The binder covered a largely hydrophobic surface on a fatty acyl-CoA reductase from the 50 kb inversion clade, in a sequence that may represent a single domain. A β-strand of the target offered its backbone for pairing, and nearby helices and loops presented aliphatic and aromatic side chains, with charged groups among them.

The target sequence was: MDLGRVQHFLQGTTILIIGATGFLAKVFLEKVLRVQPDIKKLYLLLRASNSDIASQRLQNEVIQTDLFRVLRDKWGKDFDSFISQKVVVVAGDISLENFGLENVNLQNEMLEEIDIIVNFAACTKFHER

The starting design, an 88-residue minibinder, was: MSAEEFKASLKRLRALAKKMSERKYIIMFFDDEGNLGFFIDPDGNLLALARLDDDGDLKFADPEPVNISNMTAEEIEELMKEFREKFQ

All structures and binding effects here were model predictions, and experiments might show otherwise. Each candidate was made from and compared with the template, the best design up to that point, and replaced it only by ranking higher.

The first candidate carried Leu13Glu in the binder's first helix, where leucine rested against target Asn119. Should the binder carry this substitution, the model predicted, its affinity would fall. Glutamate added a hydrogen bond to Asn119, but the distant salt bridge from binder Asp62 to target Arg5 disappeared. The new bond probably did not repay the cost of placing a charge in greasy surroundings.

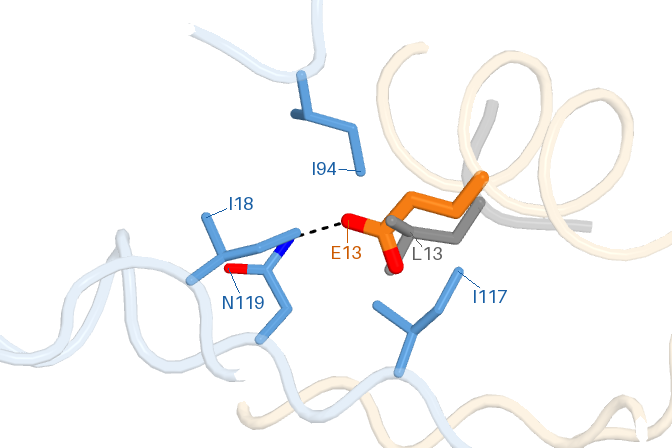
Leu13Glu near target Ile18, Ile94, Ile117 and Asn119, with the old side chain gray, the new one orange and target residues blue. Each close-up shows one of several predicted models, with close polar atoms joined by dashes; the text goes by what most predictions agree on, which may be fewer bonds.

Met1Leu altered the binder's N-terminal residue, which lay against target Ala122. It appeared to have essentially no effect on predicted binding, and was not kept. Leucine leaned on target Phe126 instead, suggesting that this loop could trade one hydrophobic contact for another.

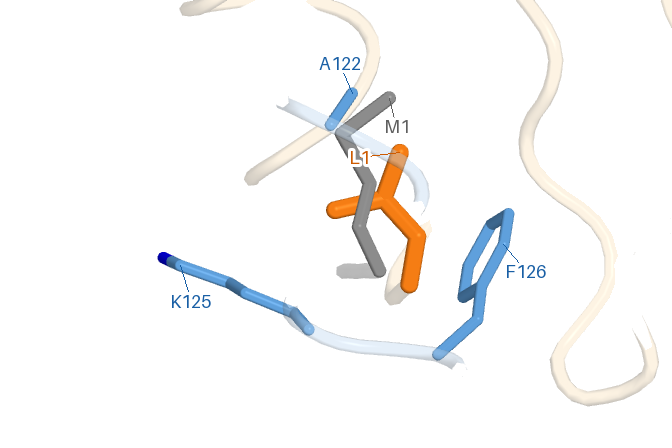
Met1Leu beside target Ala122, Lys125 and Phe126.

Ile27Thr fell in the binder's first strand, where isoleucine contacted target Val118 and its backbone paired with Ile117 and Asn119. Introduced into this binder, it was a predicted setback. Threonine only grazed Ile117, and the backbone bonds were gone. Although threonine suits β-strands, its hydroxyl was presumably unwelcome in the nonpolar layer supporting this pairing.

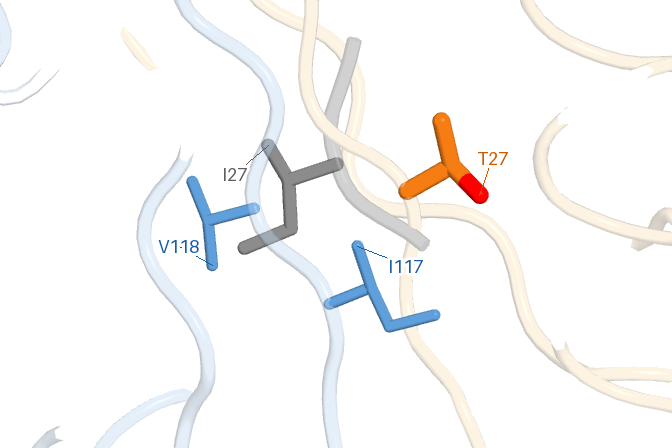
Ile27Thr with target Ile117 and Val118.

Phe60Met replaced a ring in the binder's fourth strand that touched target Leu3 and Val6. With this substitution, affinity was expected to rise, and the candidate became the template. Methionine kept Val6, reached the target's Met1 and formed a backbone hydrogen bond with it. A flexible side chain may have let the target's N-terminus settle closer.

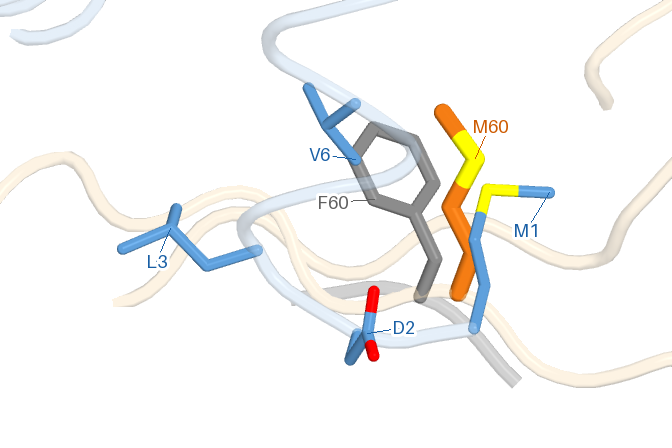
Phe60Met among target Met1, Asp2, Leu3 and Val6.

Met28Leu changed a first-strand residue that only brushed target Asn119. It appeared to impair binding in the model. Leucine made fuller contact with Asn119, and binder Leu16 reached target Ile117, so the contacts did not explain the decline.

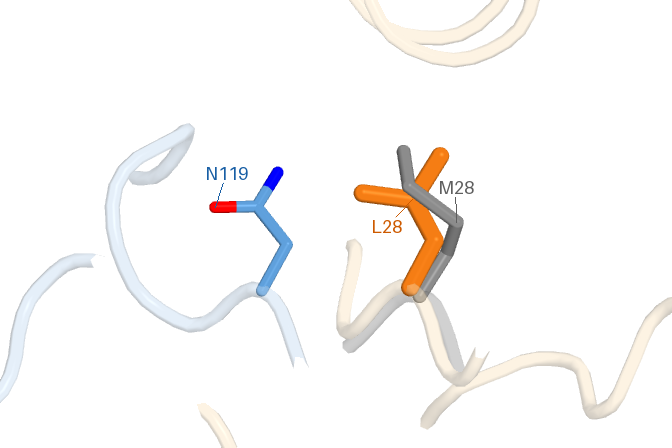
Met28Leu next to target Asn119.

In the binder's third strand, Leu52Asn replaced a leucine nestled against target Leu24, Phe28 and Phe120. The substitution was a setback for computed binding. Asparagine merely skimmed target Val27 and Lys31, and binder Asp57 lost its salt bridge to Lys31. An amide of about leucine's size was apparently a poor partner for this hydrophobic cluster.

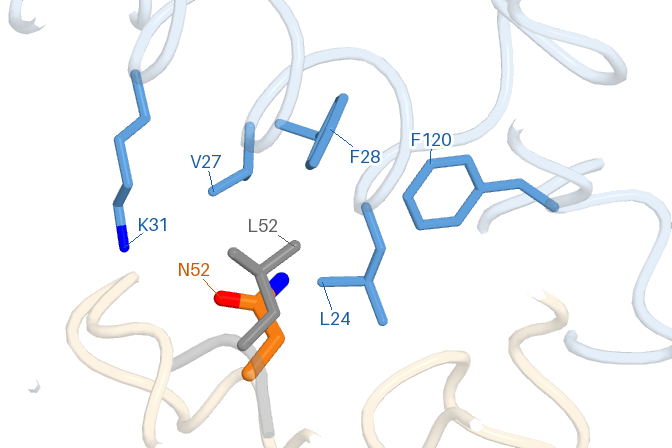
Leu52Asn with target Leu24, Val27, Phe28, Lys31 and Phe120.

One candidate combined Ser9Val, Leu16Gln, Tyr25Arg and Asp55Thr. In the first helix, Ser9 lay loosely by target Asn119 and Leu16 met Phe99. Tyr25 contacted target Phe9 and paired its backbone with Asp115 and Ile117, while the loop residue Asp55 had a hydrogen bond from its backbone to Lys31.

With these substitutions, affinity was predicted to fall. Val9 and Gln16 kept their predecessors' contacts, but Arg25 only brushed target Asp115 and Thr55 lost the bond to Lys31. Frayed strand pairing was a plausible cause, though no single substitution could be blamed.

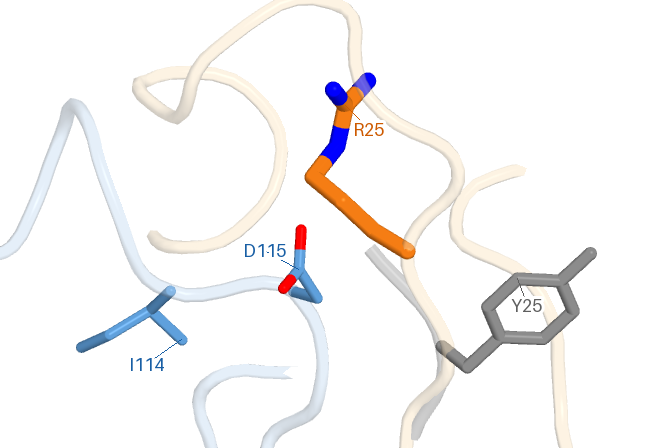
Tyr25Arg near target Ile114 and Asp115, with the old binder laid onto the new pose.

Asp62Asn removed the charge from a binder loop residue that formed a salt bridge with target Arg5. It appeared to weaken modelled binding. Asparagine found no lasting partner, and a new bridge between binder Lys24 and target Asp115 did not make up the difference. Since the two side chains have nearly the same shape, the charge was probably what mattered.

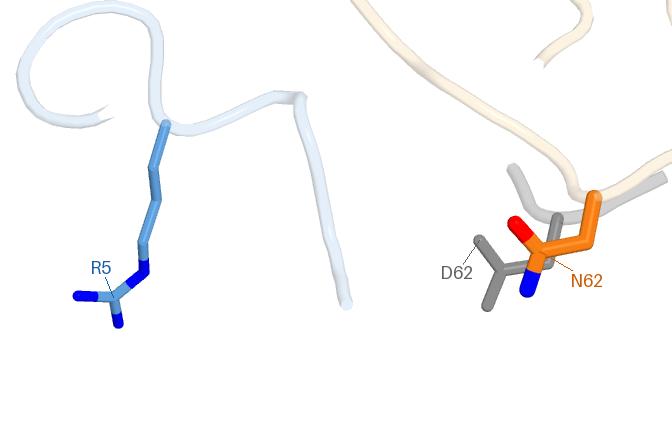
Asp62Asn with target Arg5.

Phe29Gln replaced a first-strand ring that lay against target Val118 and Phe120, at a position whose backbone paired with Asn119. It was predicted to be a severe setback. Glutamine hydrogen-bonded to Asn119 but lost both hydrophobic contacts, and further back binder Tyr25 left target Phe9 as Ile26 took its place. The ring had likely helped hold the strand in position.

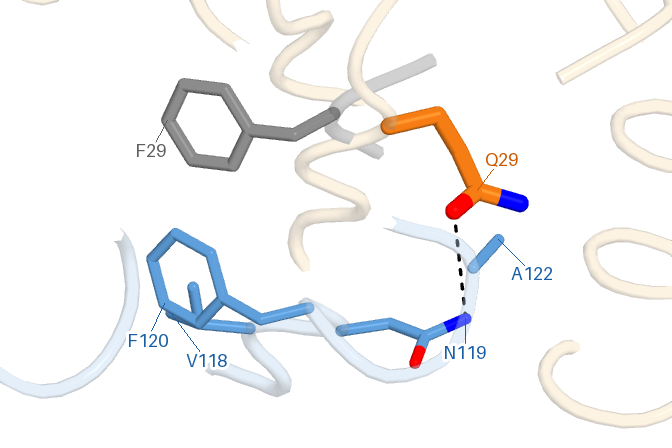
Phe29Gln with target Val118, Asn119, Phe120 and Ala122.

Phe39Asp, in the binder's second strand, replaced a ring that met target Phe9. Should the binder carry it, affinity was expected to drop sharply. The model could no longer place the binder reliably, so no new contacts could be read. A carboxylate here may have disrupted the hydrophobic interface, the binder's own fold, or both.

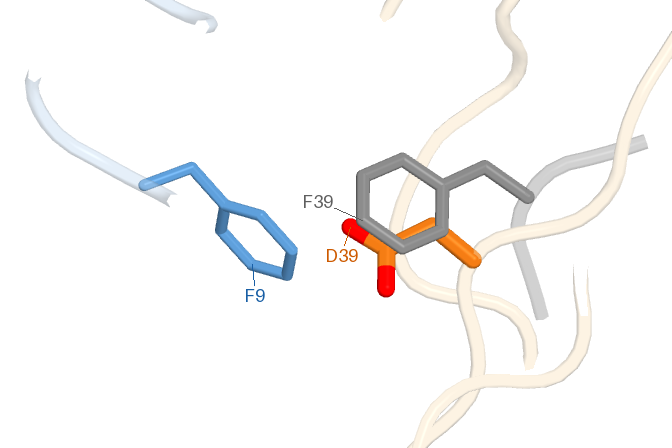
Phe39Asp with target Phe9.

Tyr25Lys was made alone, at the first-strand position that touched target Phe9 and paired with Asp115 and Ile117. It appeared to impair predicted binding. Lysine preserved all these contacts, leaving no obvious cause, although a slender charged chain might cover Phe9 less well than a ring.

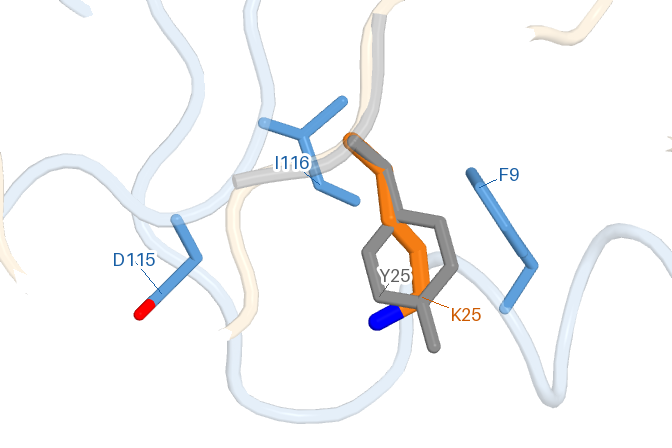
Tyr25Lys beside target Phe9, Asp115 and Ile116.

Ser9Ala, Ile27Val, Asp32Pro and Leu58Met came together. Ser9 had slight contact with target Asn119, as did the loop residue Asp32 with Thr124 and Lys125. Ile27 touched target Ile116 and Val118 from within the paired strand, and Leu58, in the fourth strand, touched Val6.

Introduced as a set, they were a predicted improvement, and all were carried into the new template. Ala9 and Pro32 made no persistent target contacts. Val27 kept the backbone pairing and Val118, while binder Tyr25 picked up Ile116, and Met58 spanned target Val6 and Phe28. Better hydrophobic fit may have contributed, but the credit could not be divided.

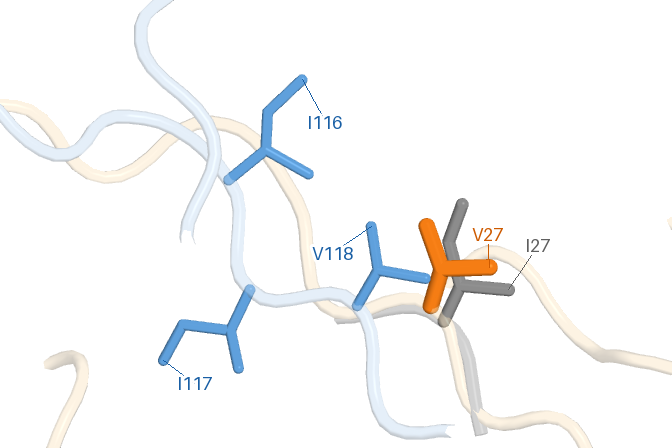
Ile27Val with target Ile116, Ile117 and Val118.

Ile40Thr altered a second-strand residue that had no regular contact with the target. With this substitution, computed affinity fell steeply. No trustworthy arrangement of the complex emerged. Isoleucine probably supported the binder's own core, and with it the sheet presented to the target.

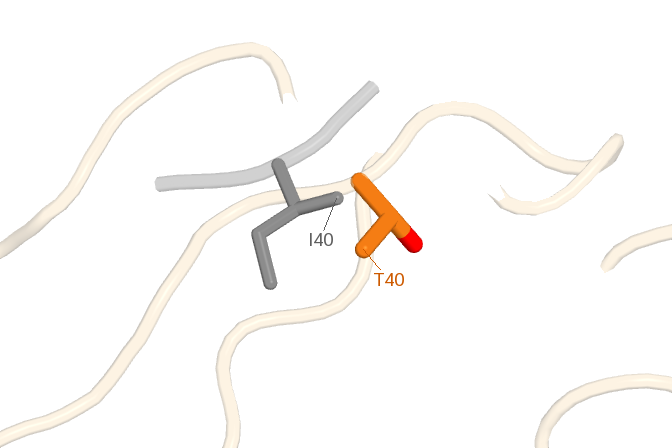
Ile40Thr, with no target residue close enough to be drawn.

Another candidate joined Ala48Gln in the third strand, Gly56Gln and Ala61Asp in the fourth, and Asp62Tyr just beyond. Ala48 touched target Phe9, Gly56 skimmed Val27 and Lys31, Ala61 skimmed Arg5, and Asp62 formed the salt bridge to Arg5.

Together they appeared to impair binding in the model. The binder shifted: Gln48 left Phe9 and just reached the target's Met1, which Tyr62 also met, while Gln56 grazed Lys31 and Asp61 had no partner. The salt bridges to both Arg5 and Lys31 vanished. Their loss may have mattered, as Asp62Asn had suggested for Arg5, but the effects were inseparable.

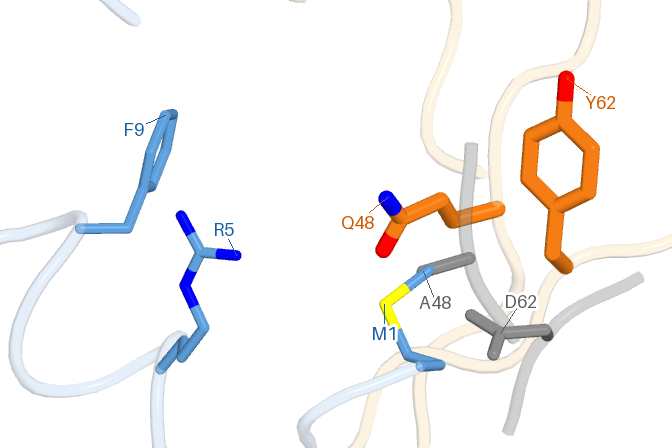
Ala48Gln and Asp62Tyr with target Met1, Arg5 and Phe9.

Phe29Tyr added a hydroxyl to the ring that, in this template, contacted target Leu24, Val118 and Phe120. It was a major setback for predicted binding. Tyrosine retained Phe120 and the backbone bond to Asn119, but lost Leu24 and Val118. Taken with the glutamine result, this suggested a snug site intolerant of polar groups, even on an aromatic ring.

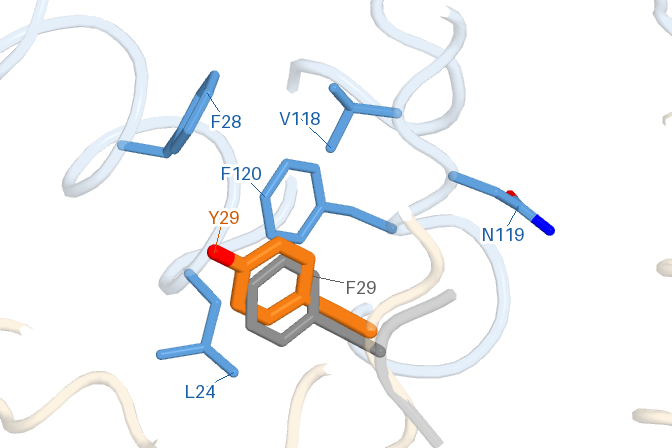
Phe29Tyr among target Leu24, Phe28, Val118, Asn119 and Phe120.

Val27Met lengthened the side chain that met target Val118, where the backbone paired with Ile117 and Asn119. Should the binder carry it, the prediction ran, affinity would decline. Methionine kept those contacts, though binder Phe29 lost touch with target Leu24. The position seemed to prefer a side chain both nonpolar and β-branched, since threonine and methionine each offered only one of these properties.

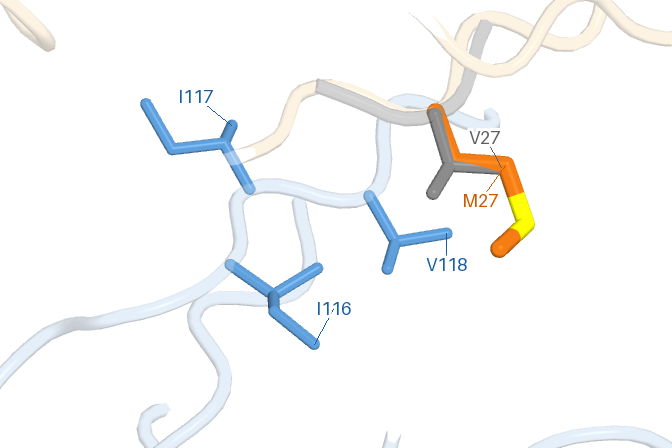
Val27Met with target Ile116, Ile117 and Val118.

Lys24Val lay in the loop entering the binder's first strand, where lysine touched target Asp115 and shared a backbone hydrogen bond with it. It appeared to improve computed binding, and the candidate became the template. Valine gave up that bond but contacted both Asp115 and Ile117, while binder Lys19 and Ser21 let go of the region around target Leu111. The added nonpolar contact beside the paired strands may have outweighed those losses.

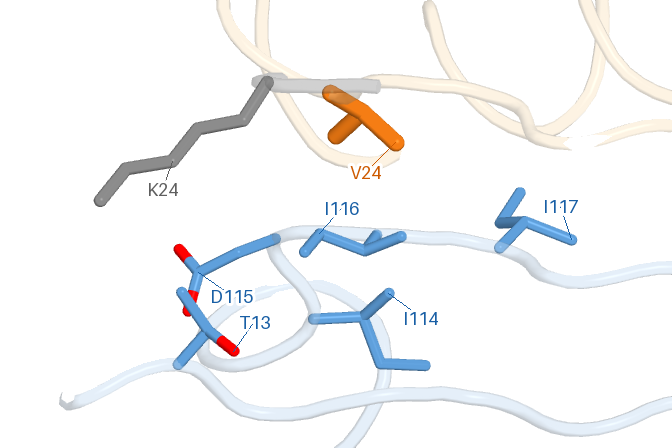
Lys24Val with target Thr13, Ile114, Asp115, Ile116 and Ile117.

Asp54Glu extended a binder loop residue that rested on target Phe23. It was a neutral change for predicted binding, and the template stood. Glutamate only brushed Phe23 and Val27, while binder Asp55 gained a hydrogen bond from its backbone to target Lys31. Small gains and losses at this edge probably cancelled.

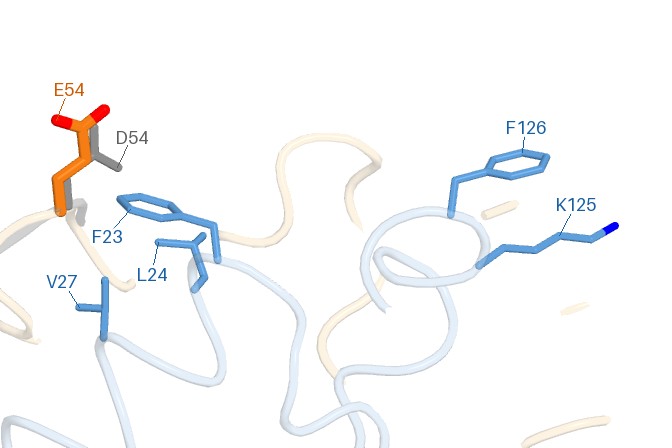
Asp54Glu near target Phe23, Leu24, Val27, Lys125 and Phe126.

Tyr25Arg, Val27Thr, Phe29Gln and Asn35Glu were combined. The first three positions paired with the target strand from Asp115 to Asn119 and contacted Phe9, Val118 and Phe120; Asn35, in the second strand, touched target Leu24.

With this set, affinity was expected to fall steeply. The binder moved, and most of the strand pairing dissolved. Arg25 bonded to the backbones of target Phe9 and Asp115, Thr27 grazed Ile117, Gln29 bonded to Asn119, and Glu35 lost contact. The new polar bonds apparently could not replace the hydrophobic face, in keeping with the earlier single substitutions at 27 and 29.

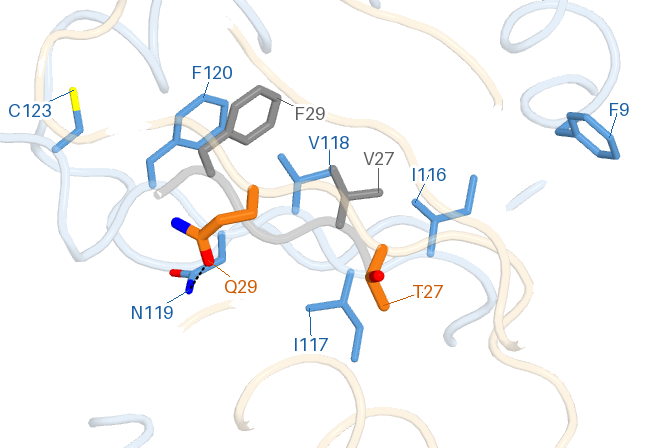
Phe29Gln and Val27Thr with target Phe9, Ile116, Ile117, Val118, Asn119, Phe120 and Cys123.

The best design overall was the template carrying Ser9Ala, Lys24Val, Ile27Val, Asp32Pro, Leu58Met and Phe60Met. It ranked far above the starting design, and its interface was predicted with confidence.

Its sequence was: MSAEEFKAALKRLRALAKKMSERVYIVMFFDPEGNLGFFIDPDGNLLALARLDDDGDMKMADPEPVNISNMTAEEIEELMKEFREKFQ

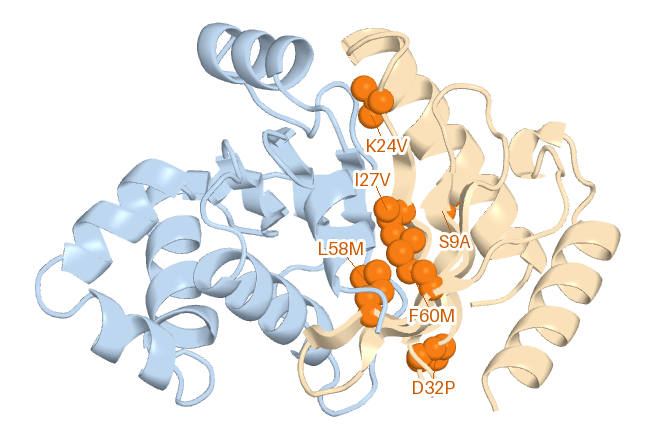
The whole final complex, with the target pale blue, the binder pale orange and side chains that differ from the start as orange spheres.

The predictions favored a binder that paired its first strand with target Asp115, Ile117 and Asn119 and backed that pairing with hydrophobic side chains. On the binder, this meant tyrosine at 25 against target Phe9, valine or isoleucine at 27 against Val118, phenylalanine at 29 against Val118 and Phe120, and valine at 24 beside Ile117. Around the strand, the model preferred Leu13, Met28, Phe39 and Leu52, a flexible methionine at 60 by the target's N-terminus, and a negative charge at 62 facing Arg5. Met58 reached target Val6 and Phe28, though its benefit was never isolated. Binder positions 1 and 54 tolerated conservative changes.

The predictions disfavored polar or charged replacements for the hydrophobic residues at binder positions 13, 25, 27, 29, 39 and 52, even where they brought a new hydrogen bond. They also counted against a longer side chain at 27, loss of the charge at 62, and a polar replacement for Ile40, which seemed to serve the interface from within the binder.